# Mutating a nanobody against TusC

The target is sulfurtransferase complex subunit TusC from a Porticoccaceae bacterium: MTNTTHSGGPEPTDTSPEKNILLLCRSAPYGGALARETLETALAAGAMGYSVSLLFLDEGVWQLLDNQKPIAIHTKNHQAMLGALPLYEVDKLFVERSSLTQRQLNKRDINPGVTVLDTTEIKGLFQSSDCILSF

The starting binder is a 118-residue nanobody: QVQLQESGGGLVQAGGSLRLSCAGSGRLPSDSIIAWFRQAPGKEREFVSSIFMDDGLLVYRDSVKGRFTIARDNAANAVYLQMNSLKPEDTAVYYCAAHLFYNNRTYWGQGTQVTVSS

The predicted pose of the binder on its target:
Amino acid sequence: MTNTTHSGGPEPTDTSPEKNILLLCRSAPYGGALARETLETALAAGAMGYSVSLLFLDEGVWQLLDNQKPIAIHTKNHQAMLGALPLYEVDKLFVERSSLTQRQLNKRDINPGVTVLDTTEIKGLFQSSDCILSF
Amino acid sequence: QVQLQESGGGLVQAGGSLRLSCAGSGRLPSDSIIAWFRQAPGKEREFVSSIFMDDGLLVYRDSVKGRFTIARDNAANAVYLQMNSLKPEDTAVYYCAAHLFYNNRTYWGQGTQVTVSS
């Protein structure tokens, strides 16, 4: 078991040996504390050894842009947390295609290593998850 | 570039304490994460604790929570890991790592042995 100073979410409901947690990342990095709380929850769960996936959708897709540098000083900790996730074995990052296209974004505009999913693939992701937390 | 040097390892009886220190070749950057990992013989390296150097966010492996404390030592330009109530299961080589945000690279120290005897 691992710990964090973040007031993260509850333990996932368990079955069997592996617990898959899906975190829905819906908030822009500039829109308040929720985007940061999602990443802190991911760090805590990864440190505890859970299999953690992140799905970015809605305004959450703005968390994935590298071109935030004109205002990057208030978002640099957020980008650092995204870059640190692999240290905690959190490397399953997904983004909803429709959320990108609605904002005139494509895969070249976002961080590498994030997998774009369509509606069918998202349904599969939800179905394979033991716990889903929305932020 | 950062070169890291761990110190403070050794042999201690169960229930005892040790304090590990991680010093950088220069000032440890504020835009970084300093972390401790450990590797026991025949096992994979595992995360122990970390501190975000800019805002002080702390993360602990659950098995060490309440027994270990990570903190920066501003006077010494170092990060330390205070390990209390040590158990034989804590026996491992402990590694310090620095993940620098500006280049997204992780730098590792050489490791220091911690042995907890029953």

The site is largely helical. Binder Phe47, Phe52, Val59 and Phe101 cover a mostly hydrophobic patch formed by target Leu43, Ala47, Ala80, Met81 and Tyr88. Other binder residues meet the polar target residues Arg36, Glu40, Lys76 and Asn77. Numbering is sequential along each chain and follows no antibody scheme.

All structures and binding effects here are computed, not measured. Each round mutates the reference, the best design so far, which changes only when a variant beats it.

## Round 1: S50A and D54S

In CDR2, binder Ser50 rests against and hydrogen-bonds to target Tyr88, while binder Asp54 hydrogen-bonds to target Asn77. My guess from the prediction is that this pair greatly weakens binding. No reliable pose emerges. Losing either hydrogen bond could be responsible.

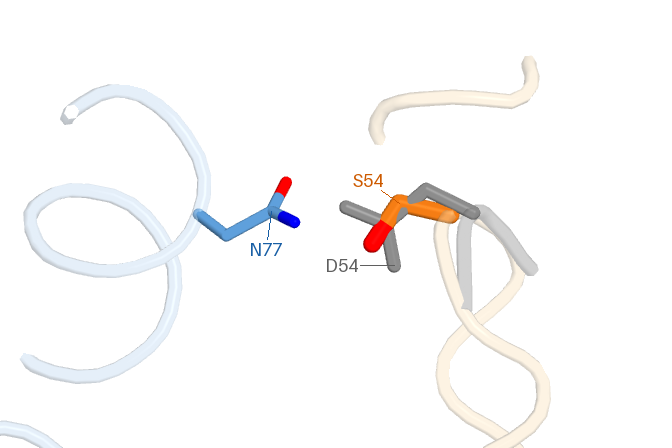
D54S overlaid on the reference pose near target Asn77, with the old side chain gray, the new one orange and target residues blue. Throughout, dashed lines are the polar contacts of just the one model drawn; the text goes by what most predictions agree on, which may be fewer bonds.

## Round 2: D54S and D55L

Binder Asp54 bonds to target Asn77, and its neighbor Asp55 forms a salt bridge with target Arg36. When it comes to this pair, predicted binding gets much worse. The binder's placement is uncertain, perhaps because removing both carboxylates leaves those polar partners unsatisfied.

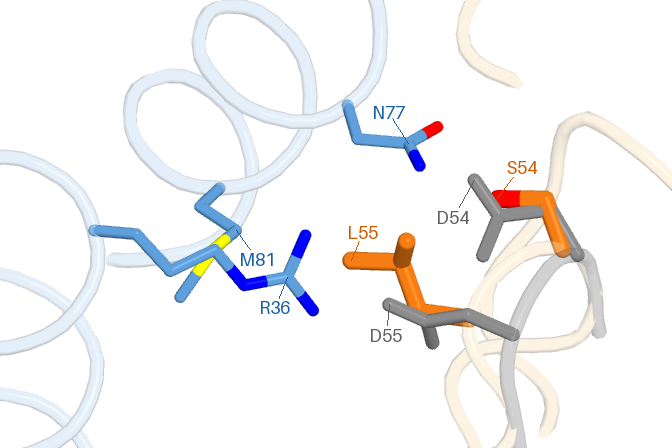
D54S and D55L overlaid on the reference pose, with target Arg36, Asn77 and Met81.

## Round 3: L58H and V59Q

In CDR2, binder Leu58 has no lasting target contact, while Val59 leans on target Tyr88. With these mutations, the binder's predicted hold loosens. The new contacts are unclear. Glutamine may suit the aromatic surface less well than valine, but this round cannot separate the two changes.

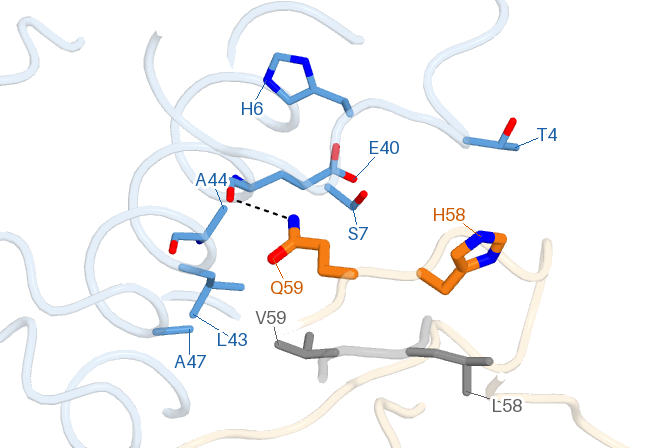
L58H and V59Q, with target residues including Glu40, Leu43, Ala44 and Ala47.

## Round 4: F101V

Binder Phe101, in CDR3, lies against target Ala80. My expectation is that F101V sharply weakens binding. The model finds no convincing arrangement. Valine probably lacks the reach to cover a partner as small as alanine.

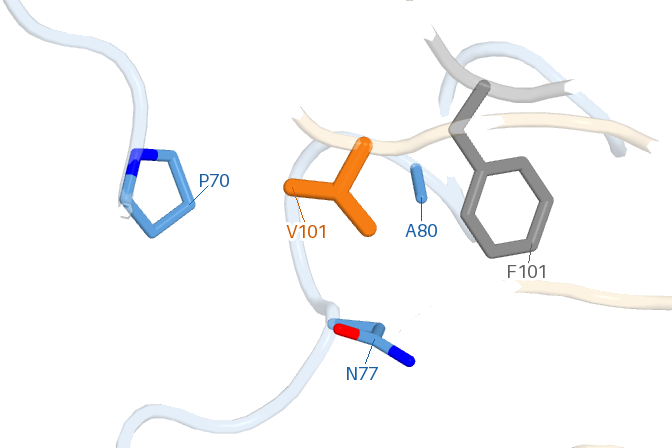
F101V with target Pro70, Asn77 and Ala80.

## Round 5: H99W

Binder His99, in CDR3, grazes target Gly83, Ala84 and Leu87. As for H99W, computed binding gets much worse. No dependable pose results, so I can only suspect that tryptophan's fused rings are the wrong shape for this spot.

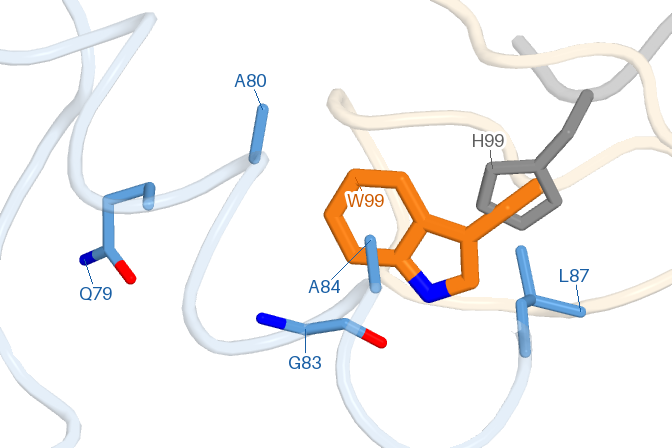
H99W with target Gln79, Ala80, Gly83, Ala84 and Leu87.

## Round 6: L58T and T106K

Binder Leu58 has no regular partner, and Thr106 in CDR3 just brushes target Leu87. With this pair, the modelled hold loosens greatly. The geometry is unresolved. Lysine's charge may be unwelcome beside leucine, though L58T could also contribute.

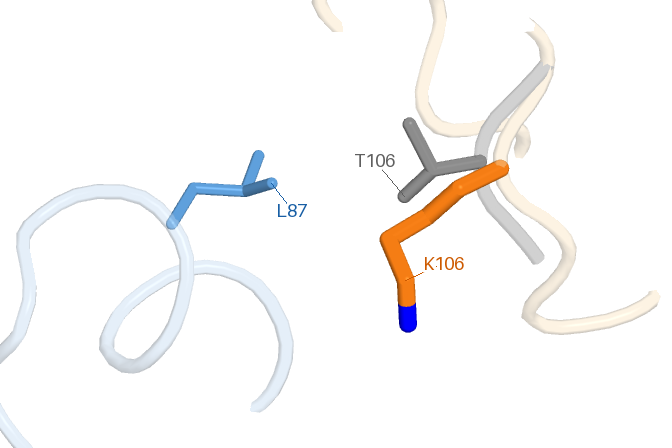
T106K overlaid on the reference pose beside target Leu87.

## Round 7: F52Y and L58R

Binder Phe52, in CDR2, nestles against target Leu43 and Met81, while binder Leu58 makes no consistent contact. The prediction is that these mutations strongly weaken binding. There is no trustworthy pose. Burying a hydroxyl among hydrophobic side chains could be costly, but the arginine may share the blame.

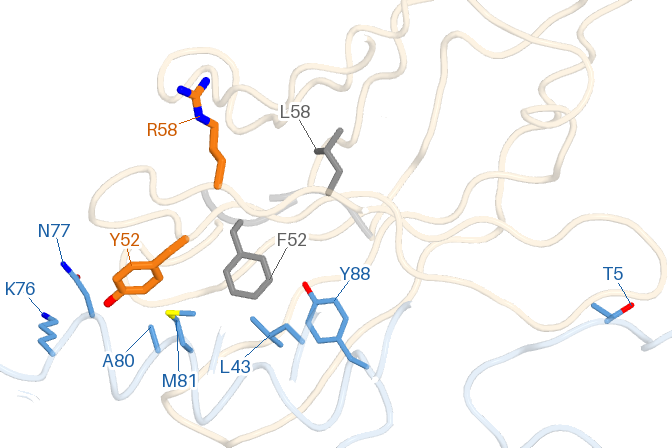
F52Y and L58R, with target residues including Leu43, Met81 and Tyr88.

## Round 8: D54L and L58Y

Binder Asp54 hydrogen-bonds to target Asn77, whereas binder Leu58 lacks a stable partner. When it comes to these two mutations, predicted binding gets far worse. The complex is poorly defined. Leucine cannot keep the hydrogen bond, and every variant lacking Asp54 has fared badly, although each carries a second mutation.

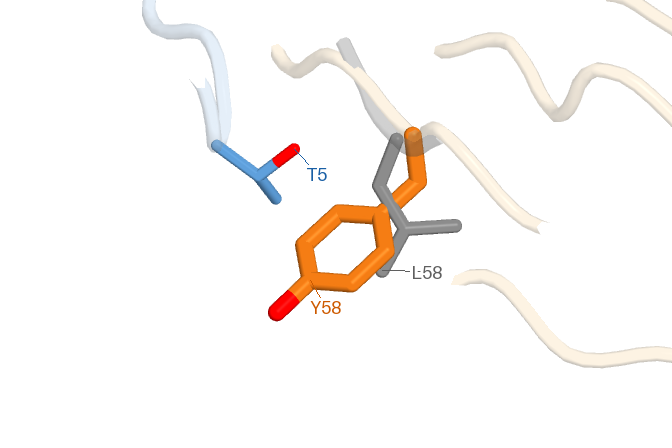
L58Y overlaid on the reference pose near target Thr5.

## Round 9: V59R

Binder Val59 sits against target Tyr88. With V59R, the expected hold on the target loosens severely. No clear binding mode appears. A long, charged side chain probably fits poorly where compact valine meets the hydrophobic patch.

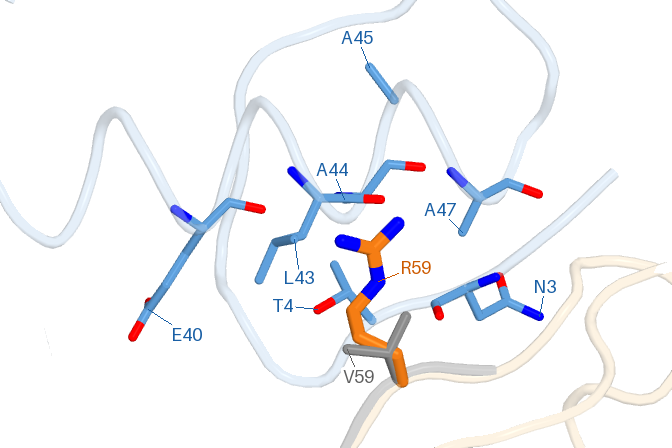
V59R overlaid on the reference pose, with target residues including Glu40, Leu43, Ala44 and Ala47.

## Round 10: L58H

Binder Leu58, with no persistent target contact, now changes alone. My guess from the model is that L58H weakens binding. The pose is uncertain, and contacts do not explain the loss. This mutation could therefore account for the decline in round 3.

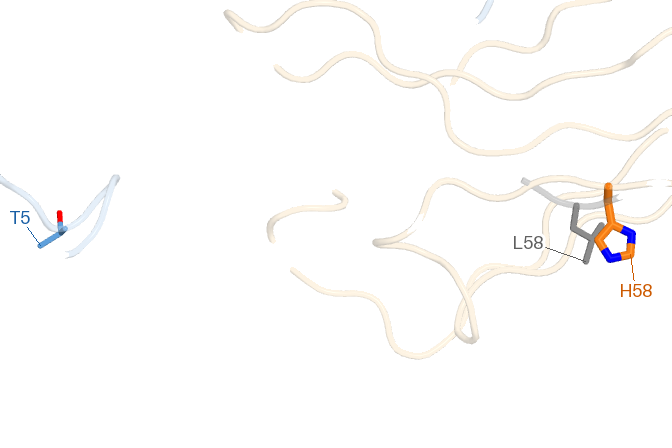
L58H near target Thr5.

## Round 11: V59T and F101Y

Binder Val59 and Phe101 touch target Tyr88 and Ala80, respectively. For this pair, computed binding gets much worse. The binder cannot be placed reliably. Each mutation adds a hydroxyl to a nonpolar contact, and either might lose water without gaining a hydrogen bond.

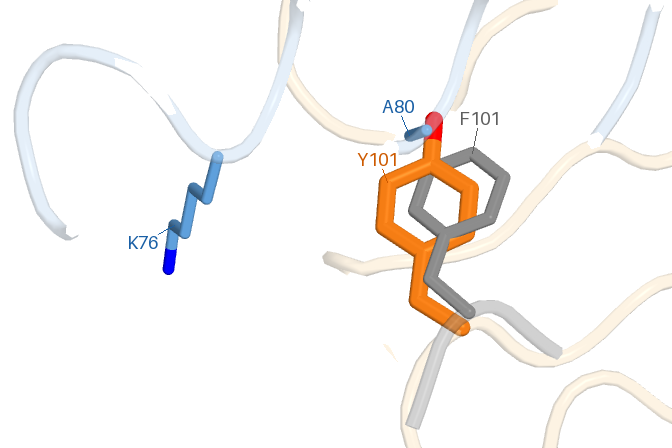
F101Y overlaid on the reference pose, with target Lys76 and Ala80.

## Round 12: D55Y and L57F

The reference is still the starting design, whose Asp55 pairs with target Arg36 and whose Leu57 rests on target Glu40. With these mutations, the predicted hold tightens, and both enter the reference.

Binder Tyr55 lies against target Arg36 and Glu40 and hydrogen-bonds to the latter, while binder Phe57 keeps the contact with that glutamate. The pose shifts, and binder framework residue Asp62 gains a backbone-to-backbone hydrogen bond with target Ala47. Rings can cover the aliphatic stems of charged side chains, which may help repay the lost salt bridge. Neither mutation can be credited alone.

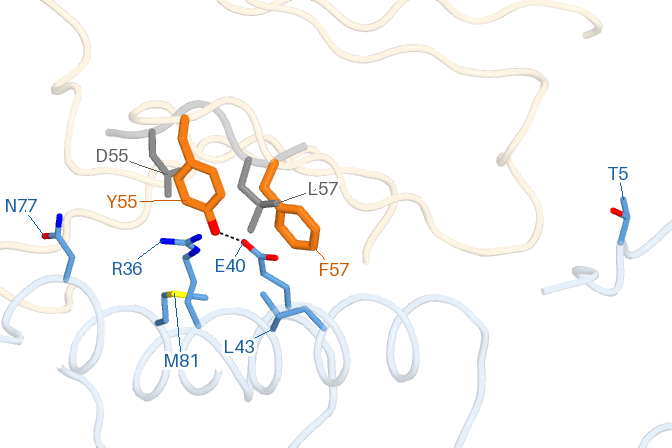
D55Y and L57F, with target residues including Arg36, Glu40 and Leu43.

## Round 13: F57R

The binder's new Phe57 lies on target Glu40. My expectation is that F57R greatly weakens binding. Although arginine could pair with glutamate, no credible pose emerges. This position seems to favor nonpolar packing, which leucine and phenylalanine both supply.

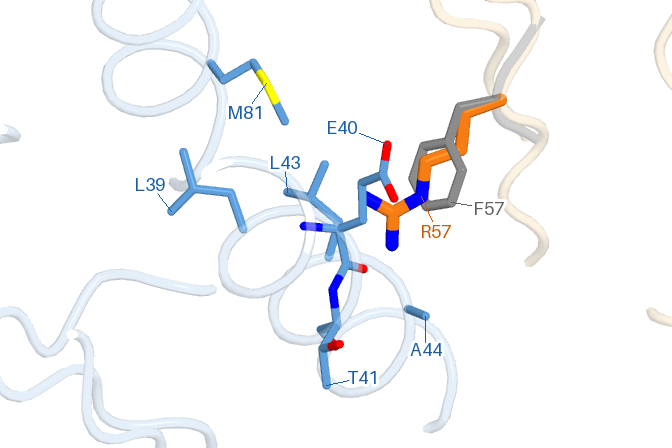
F57R overlaid on the reference pose, with target residues including Glu40, Leu43 and Met81.

## Round 14: T106V

Binder Thr106 only skims target Leu87. When it comes to T106V, predicted binding gets far worse. The placement is unreliable, and so faint a contact does not explain the loss. Valine is about threonine's size, so the hydroxyl may matter, perhaps for the shape of CDR3.

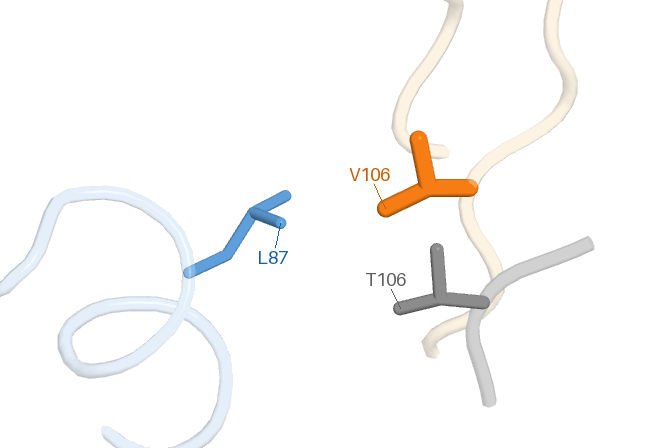
T106V beside target Leu87.

## Round 15: Y55G and V59D

Binder Tyr55 engages target Arg36 and Glu40, and binder Val59 now touches target Leu43 as well as Tyr88. With this pair, the modelled hold loosens drastically. No settled pose is found. Glycine removes the ring and aspartate brings charge to a hydrophobic patch, and either could be enough.

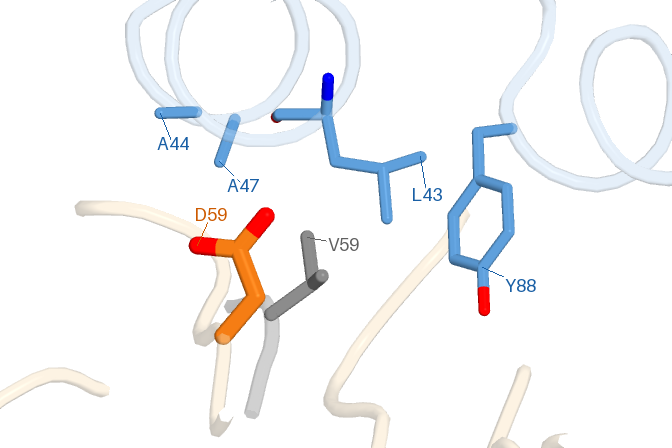
V59D with target Leu43, Ala44, Ala47 and Tyr88.

## Round 16: N104G

Binder Asn104, in CDR3, lightly touches target Ala80 and Gly83. The prediction is that N104G weakens binding. The glycine keeps no regular target contact, and the pose shifts. Added loop flexibility is a plausible cause.

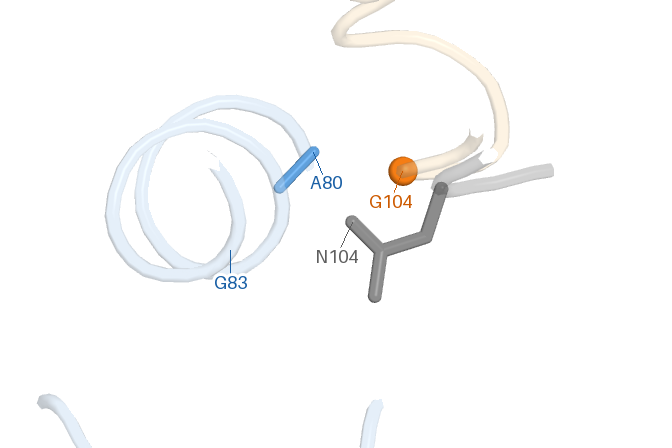
N104G with target Ala80 and Gly83.

## Round 17: H99Y

In the current reference, binder His99 presses against target Ala84 and Leu87. As for H99Y, predicted binding gets much better, and the mutation joins D55Y and L57F in the reference.

Binder Tyr99 hydrogen-bonds to the backbone of target Ala80 and Ala84, and lies along both residues as well as target Gly83 and Leu87. Small side chains leave this helix's backbone accessible, which probably suits a flat ring tipped with a hydroxyl. Tryptophan is bulkier and lacks that hydroxyl, though it was tried on the earlier reference.

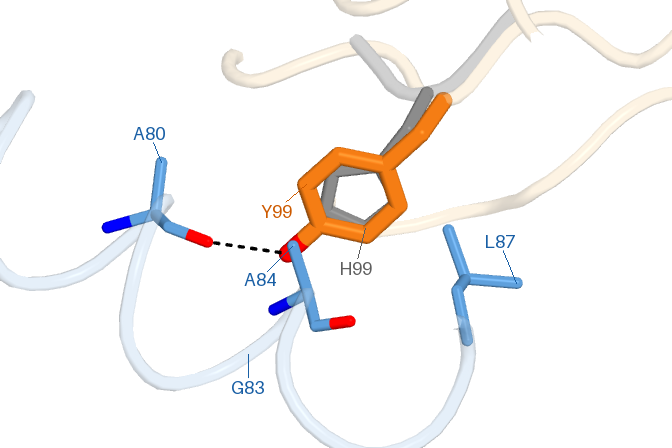
H99Y with target Ala80, Gly83, Ala84 and Leu87.

## Round 18: T106F

Binder Thr106 still makes only glancing contact with target Leu87. With T106F, the computed hold loosens, so threonine stays. Binder Phe106 settles against target Leu87, but binder Tyr99 loses its own contact there. The two rings appear to compete for the same leucine.

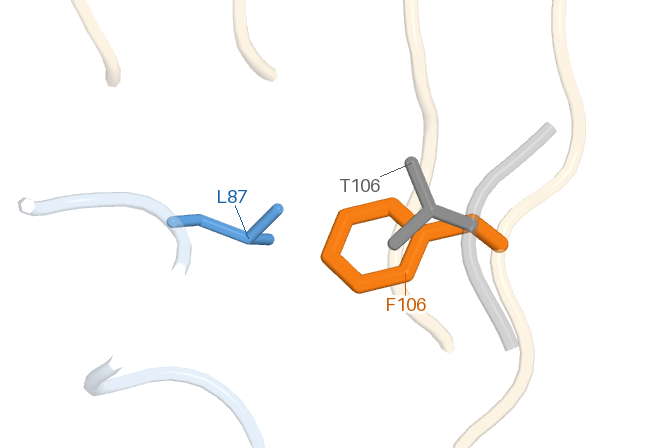
T106F beside target Leu87.

## The resulting design: D55Y, L57F and H99Y

The best design overall carries these three mutations: QVQLQESGGGLVQAGGSLRLSCAGSGRLPSDSIIAWFRQAPGKEREFVSSIFMDYGFLVYRDSVKGRFTIARDNAANAVYLQMNSLKPEDTAVYYCAAYLFYNNRTYWGQGTQVTVSS

It is predicted to bind far better than the start, and its interface is modelled with confidence.

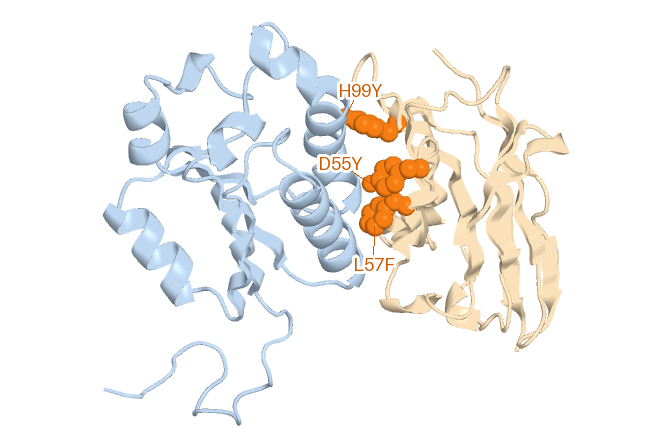
The whole final complex, with the target pale blue, the binder pale orange and the side chains changed by D55Y, L57F and H99Y as orange spheres.

## What TusC wants from a binder

The predictions favor a nonpolar, largely aromatic center. In the binder framework, Phe37 meets target Leu87, and Phe47 meets target Ala47 and Tyr88. Binder Phe52 covers target Leu43 and Met81, compact binder Val59 fits against target Leu43 and Tyr88, and binder Phe101 reaches target Asn77 and Ala80.

They also favor tyrosines that both pack and hydrogen-bond. Binder Tyr99, along the target helix from Ala80 to Leu87, is the only gain traced to a single mutation. In the final model, binder Tyr55 bonds to both target Arg36 and Glu40, with binder Phe57 packed alongside. Further hydrogen bonds link binder Ser50 to target Tyr88, and the backbone of binder Asp62 to that of target Ala47.

On the binder, the predictions disfavor arginine at 57 or 59, tryptophan at 99 and valine at 101. Keeping Ser50, Phe52 and Asp54 looks prudent, though each was changed only alongside another residue. Binder Leu58, Asn104 and Thr106 are also best kept: they have little contact with the target, yet every replacement tried lowers predicted binding.